# Reading an interface: a minibinder against acylphosphatase

The surface covered in this study lies on an acylphosphatase from Microbacterium. It comprises an arginine-rich helix with an exposed tryptophan, the loop leading into that helix, and a neighbouring strand that runs into the C-terminal tail. An 86-residue minibinder lays two helices across it.

Target sequence: MRRVRVVVEGVVQGVGFRWSTARQAERRDVVGWVRNAGADRVEAELEGGSDAVDAVVDWMRQGPTGSRVDDIAIEEIAPTGATAFELRPSV

Starting binder: QLTEEQYSIRLRRLRRTKDLLLISFYYLMKRAREAARAAAGAGEEGEEEEEELEEEEEEAFQEFNRLLRRIFGRLERRLLRALVAQ

Predicted structure:
Amino acid sequence: MRRVRVVVEGVVQGVGFRWSTARQAERRDVVGWVRNAGADRVEAELEGGSDAVDAVVDWMRQGPTGSRVDDIAIEEIAPTGATAFELRPSV
Amino acid sequence: QLTEEQYSIRLRRLRRTKDLLLISFYYLMKRAREAARAAAGAGEEGEEEEEELEEEEEEAFQEFNRLLRRIFGRLERRLLRALVAQ
Repeated sequence: MRRVRVVVEGVVQGVGFRWSTARQAERRDVVGWVRNAGADRVEAELEGGSDAVDAVVDWMRQGPTGSRVDDIAIEEIAPTGATAFELRPSV
Repeated sequence: QLTEEQYSIRLRRLRRTKDLLLISFYYLMKRAREAARAAAGAGEEGEEEEEELEEEEEEAFQEFNRLLRRIFGRLERRLLRALVAQ
């Protein structure tokens, strides 16, 4: 099991980024959470099999139609044993 | 007429309300999908039906998101006008 913290920055809010990220994660049995942060960021934590986590991250590099990802930061963090993927309130 | 502080508080409330509506929509659609999956048998027809439902869910989300952006955009503009009407 592997867990990462991901921050994407750009035109990434109001375009269904959180919804699409959650769908991608659930299709691959990746757990964690996603939220909007500030005016131009989406933050997530992704936990699952290494290949599955990589697939969700790769999708997040592109984002949904209508988005523009200007930057992505990925940090390895300790797995938490989470059991579900959550959409969290914006911060 | 609003002060900057009053404007800021009300704007945050509007954006939080929109945010919670979108999050609620996601979980309601997820529950509907799970109920449909539990009713569907395993096999090729069940998988094809689930793919069609996922496409319909994406379309429904986009429609709902557009509606919320239109409504809340109008409310935010009204709020901004109350701040700058001096």

Every structure here is computed, and each verdict on binding comes from scoring those models, not from measurement. Each mutant is built on the reference, the best design so far, and replaces it only by outscoring it. Changes always refer to binder residues.

## 1. E54→K

Binder E54, in the second helix, rests against target R23 and hydrogen-bonds to it through its own backbone. With lysine here, predicted binding is weaker. K54 only grazes R23, which forms a salt bridge with binder E58 instead. A positive charge is probably unwelcome beside this arginine.

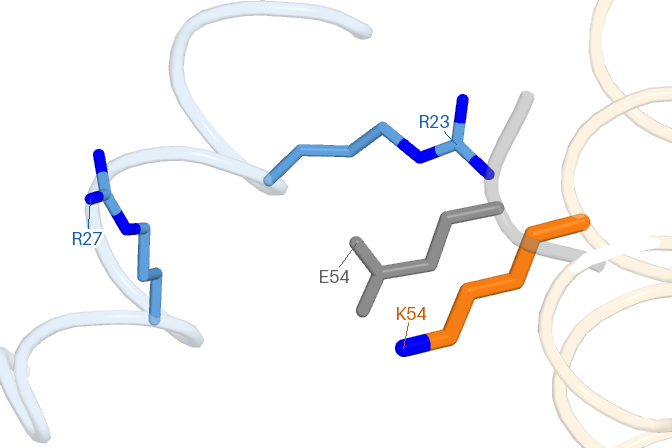
E54→K near target R23 and R27, with the old side chain gray, the new one orange and target residues blue. Only one of the repeated predictions is pictured each time, with dashes for its possible hydrogen bonds; only those that persist from model to model count as bonds in the text.

## 2. D19→E

Binder D19, in the first helix, forms a salt bridge with target R18 and hydrogen-bonds to target S90, backbone included. Lengthening it to glutamate is predicted to destabilize the complex greatly.

E19 keeps these bonds and also presses against target P89 and S90. Elsewhere, however, binder I23 loses target P89, and binder F61 and N65 lose target G16 and G14. The extra methylene may preserve the local bonds only by shifting the rest of the binder.

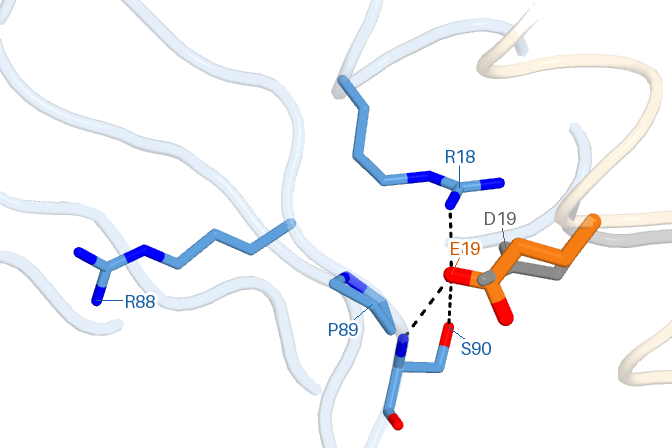
D19→E beside target R18, R88, P89 and S90.

## 3. E54→D

This change keeps the charge of binder E54 but shortens the side chain that lies against target R23. The mutant scores far below the reference in the prediction, and no reliable binding arrangement emerges. Charge alone seems insufficient: aspartate may lack the reach, and it is also a poorer helix former.

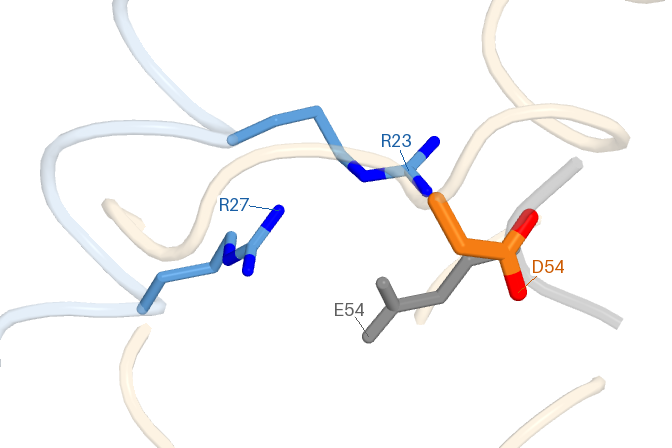
E54→D near target R23 and R27, with the mutant laid onto the reference pose.

## 4. I23→L/E57→F

Binder I23, in the first helix, sits against target L87 and P89, while E57, in the second, forms a salt bridge with target R23. Together the changes are predicted to diminish binding sharply. The binder cannot be placed with confidence. Phenylalanine cannot make the salt bridge and leucine alters a hydrophobic fit, but this mutant cannot separate the two effects.

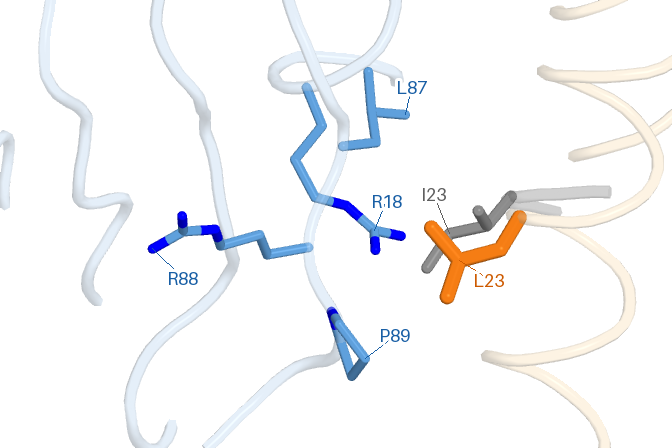
I23→L among target R18, L87, R88 and P89.

## 5. I23→L

Here only the isoleucine touching target L87 and P89 changes. Leucine comes out behind in the prediction. It retains both neighbours and reaches target R88, but binder K30 no longer lies against target E26. Moving the branch away from the backbone may disturb how the helix sits. The loss is smaller than in mutant 4, suggesting that E57→F added to the damage there.

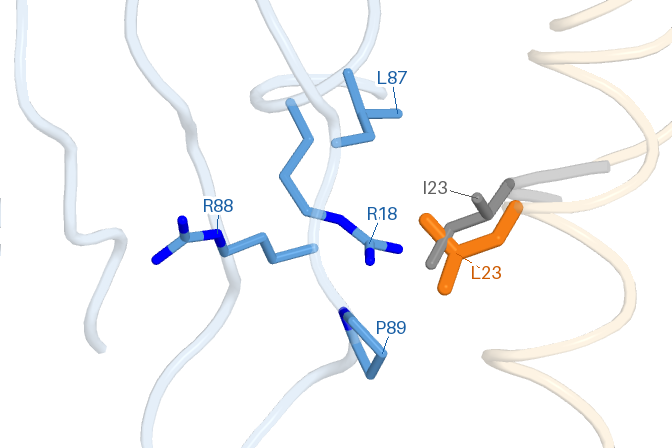
I23→L alone, with target R18, L87, R88 and P89.

## 6. D19→L

Leucine removes the carboxylate that links binder D19 to target R18 and S90. Predicted binding is about the same, and the reference stays. The binder adopts a different pose, with L19 against target E26 and F85. A similar score therefore does not show that D19 is dispensable in the original arrangement.

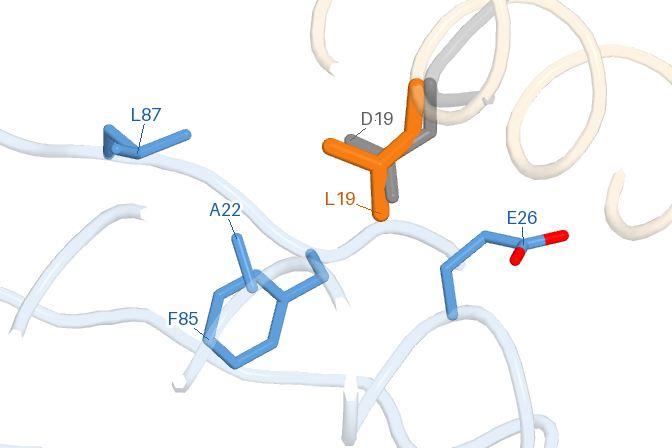
D19→L with target A22, E26, F85 and L87, the old binder laid onto the new pose.

## 7. I23→G/F25→W

In the first helix, binder I23 contacts target L87 and P89, and F25 leans on target W19. Predicted binding is much weaker for the double mutant, whose placement is uncertain. Glycine removes a hydrophobic side chain and loosens helices, while the larger tryptophan may crowd W19. Either could be responsible.

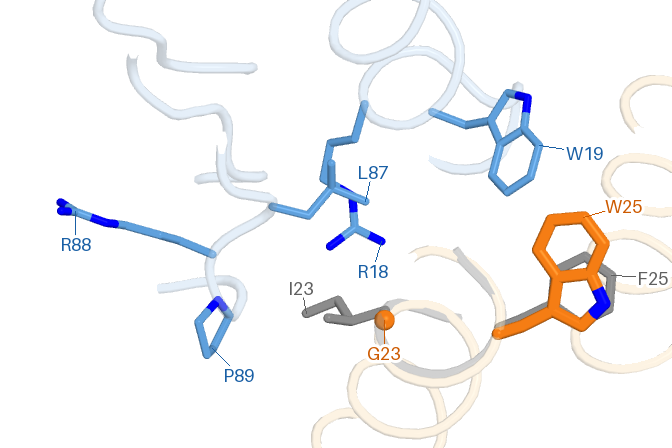
I23→G/F25→W near target R18, W19, L87 and P89, with the mutant laid onto the reference pose.

## 8. E57→M/N65→E

Both positions lie in the second helix: binder E57 pairs with target R23, and N65 hydrogen-bonds to the backbone of target G14. The combination is predicted to destabilize the complex.

M57 now touches target W19, and E65 bonds to the backbone of target G14 and G16 and forms a salt bridge with R18. Yet the salt bridge from position 57 is gone, binder F25 loses target W19, and binder K30 stops resting on target E26. These losses may outweigh the gains, though neither change is tested alone.

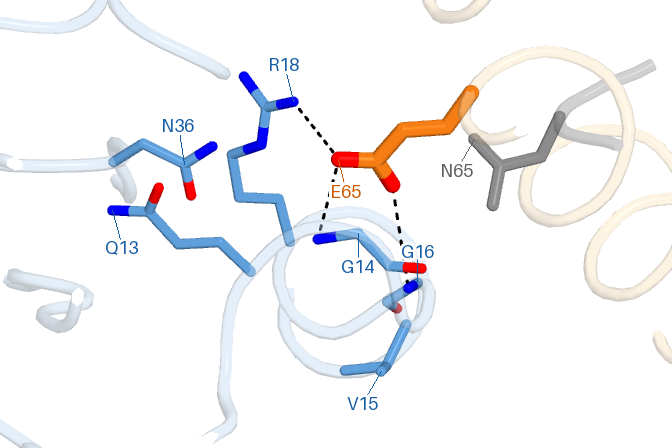
N65→E beside target G14, G16 and R18.

## 9. I23→Q

Glutamine puts a polar amide where binder I23 meets target L87 and P89. The prediction puts this mutant far behind, without a dependable docked structure. An amide probably pays to shed water here and finds little hydrogen bonding in return.

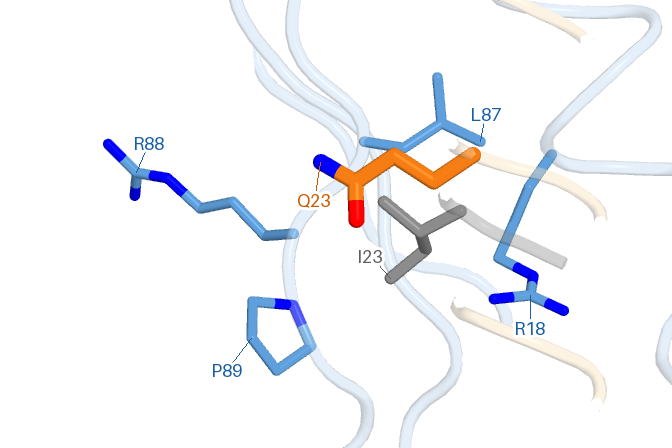
I23→Q near target R18, L87, R88 and P89.

## 10. I23→P

Proline offers a compact, nonpolar replacement for the isoleucine against target L87 and P89. It is predicted to diminish binding severely, and the model settles on no convincing pose. Lacking a backbone amide hydrogen, proline probably distorts the first helix.

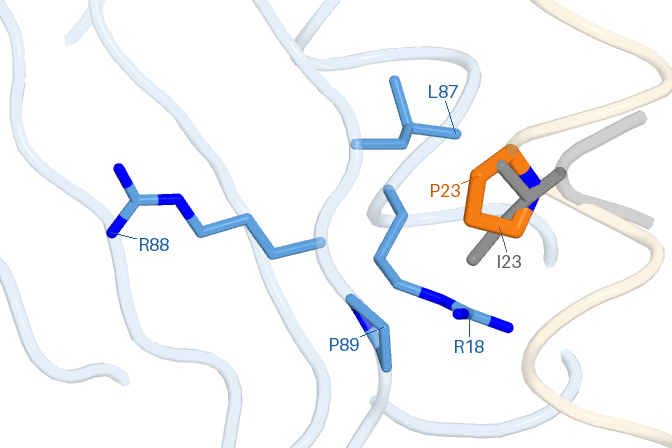
I23→P with target R18, L87, R88 and P89.

## 11. I23→V

Valine trims one carbon from the isoleucine contacting target L87 and P89. This change is predicted to stabilize the complex, and the mutant becomes the reference.

V23 keeps L87, while binder L20 takes over P89. Binder D19 and Y27 also settle against target S90 and L87, respectively, although binder K30 loses its close fit to target E26 and binder E54 its backbone bond to target R23. Taken together, the variants suggest a snug site suited to a small, β-branched hydrophobic residue.

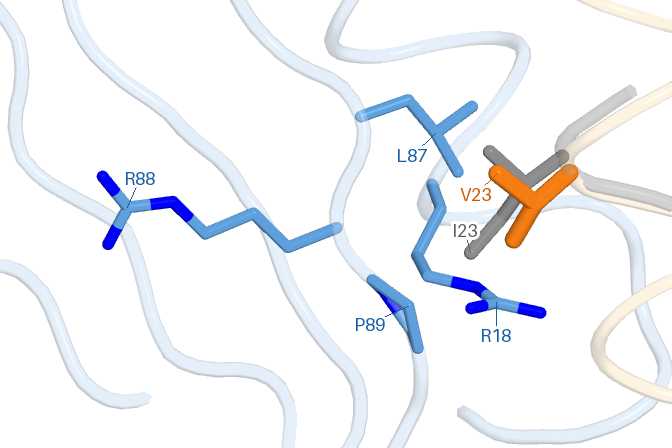
I23→V beside target R18, L87, R88 and P89.

## 12. Y27→R

Binder Y27, in the first helix, lies against target L87 and hydrogen-bonds to its backbone. With arginine, predicted binding is stronger, so this change is carried forward too.

The new arginine makes no lasting target contact, so direct interactions do not explain the gain. Elsewhere, binder V23 reaches target P89, binder K30 bonds to the backbone of target F85, and binder E54 recovers its backbone bond to target R23. Removing the ring may let the helices seat better.

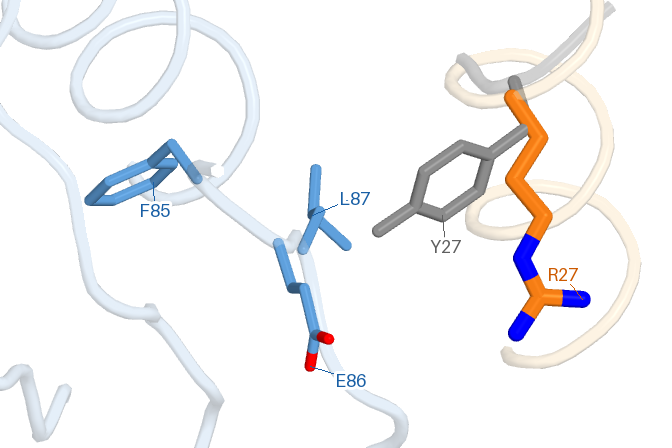
Y27→R near target F85, E86 and L87.

## 13. R33→D

Binder R33, in the first helix, forms a salt bridge with target E26 but also sits near the like charge of target R23. Reversing its charge leaves the mutant scoring far below the reference in the prediction. D33 holds no steady contact with the target. The lost bridge, and possibly repulsion from E26, seem to outweigh any relief near R23.

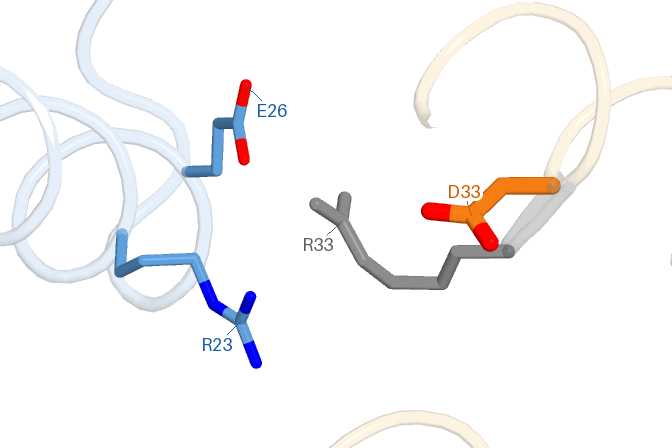
R33→D with target R23 and E26.

## 14. L14→I

Binder L14, in the first helix, has no persistent target contact. Isoleucine leaves predicted binding essentially unchanged and is not kept. It also stays clear of the target, which probably explains why a swap that matters at position 23 is neutral here.

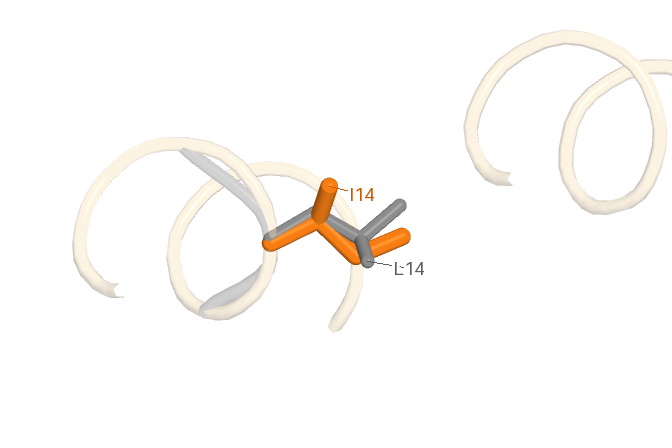
L14→I, with no target residue close enough to draw.

## 15. E54→W/F61→Y

In the current reference, binder E54 hydrogen-bonds through its backbone to target R23 and forms a salt bridge with target R27. Further along the second helix, F61 touches target G16 and W19. The pair of changes is predicted to boost binding, and both enter the reference.

W54 keeps the backbone bond and spreads over target R23, E26 and R27, while binder E51 takes up the salt bridge to target R27. Y61 retains W19 but loses G16. A broad indole ring suits the long carbon chains and flat charged groups of arginines, which may explain the gain, but the tyrosine could contribute as well.

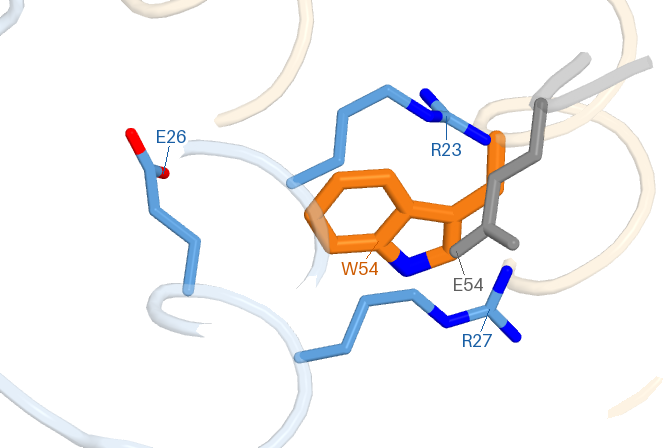
E54→W beside target R23, E26 and R27.

## 16. S8→E

Binder S8 lies early in the first helix and makes no regular contact with the target. Glutamate scores about level with the reference in the prediction, so serine stays. E8 makes no steady contact either, and its charge is probably too remote to matter.

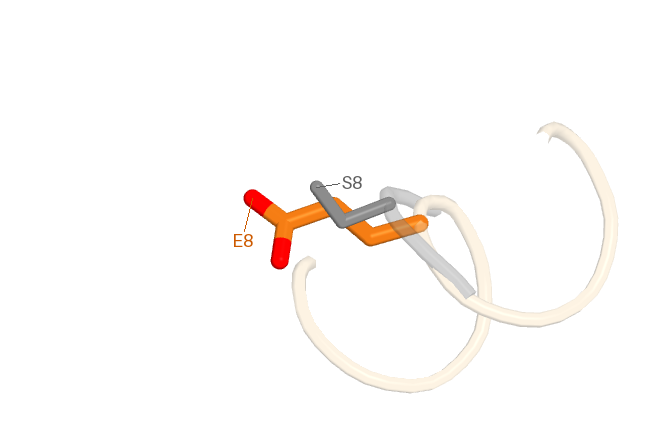
S8→E, with no target residue near enough to be shown.

## 17. W54→A

Alanine removes the ring with which binder W54 covers target R23, E26 and R27. Predicted binding is far weaker. A54 scarcely reaches R23, binder Y26 loses its contacts with target F85 and E86, and binder K30 no longer rests on target E26. The tryptophan thus appears to support the wider interface, although this comparison does not reveal what F61→Y contributes.

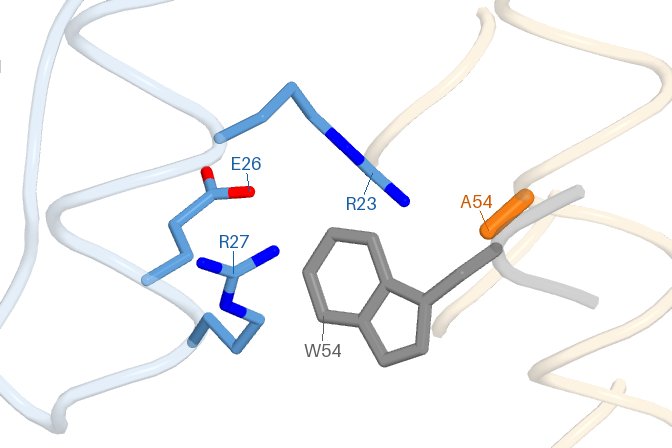
W54→A near target R23, E26 and R27.

## What this target wants

The best design is mutant 15, which carries I23→V/Y27→R/E54→W/F61→Y. It scores far above the starting binder in the prediction, and its interface is modelled with confidence.

Final binder: QLTEEQYSIRLRRLRRTKDLLLVSFYRLMKRAREAARAAAGAGEEGEEEEEELWEEEEEAYQEFNRLLRRIFGRLERRLLRALVAQ

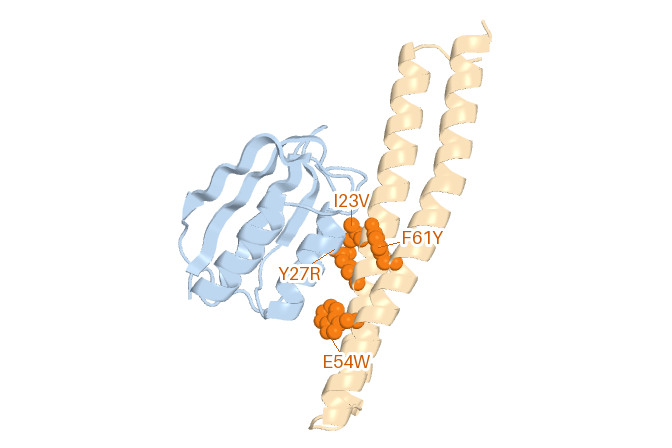
The final complex, with the target pale blue, the binder pale orange and side chains that differ from the start as orange spheres.

Along the target's strand and tail, the predictions favor a compact, β-branched hydrophobic residue at binder position 23, where valine joins binder L20 against target P89. In this pose they prefer aspartate to glutamate at position 19, linking target R18 and S90. At position 27, arginine is favored over tyrosine, apparently indirectly.

Along the target's helix, the favored design surrounds target W19 with binder aromatics F25, Y26 and Y61, and lays a broad tryptophan at position 54 across target R23, E26 and R27. Charges are complementary: binder K30 and R33 meet target E26, binder E57 and E58 meet target R23, and binder E51 meets target R27. Of these charged positions, only 33 is tested alone.

The predictions argue against lysine or short side chains at binder position 54, aspartate at 33, and leucine, glutamine or proline at 23. Glycine at 23 and hydrophobic replacements for E57 also fare poorly, though only in double mutants.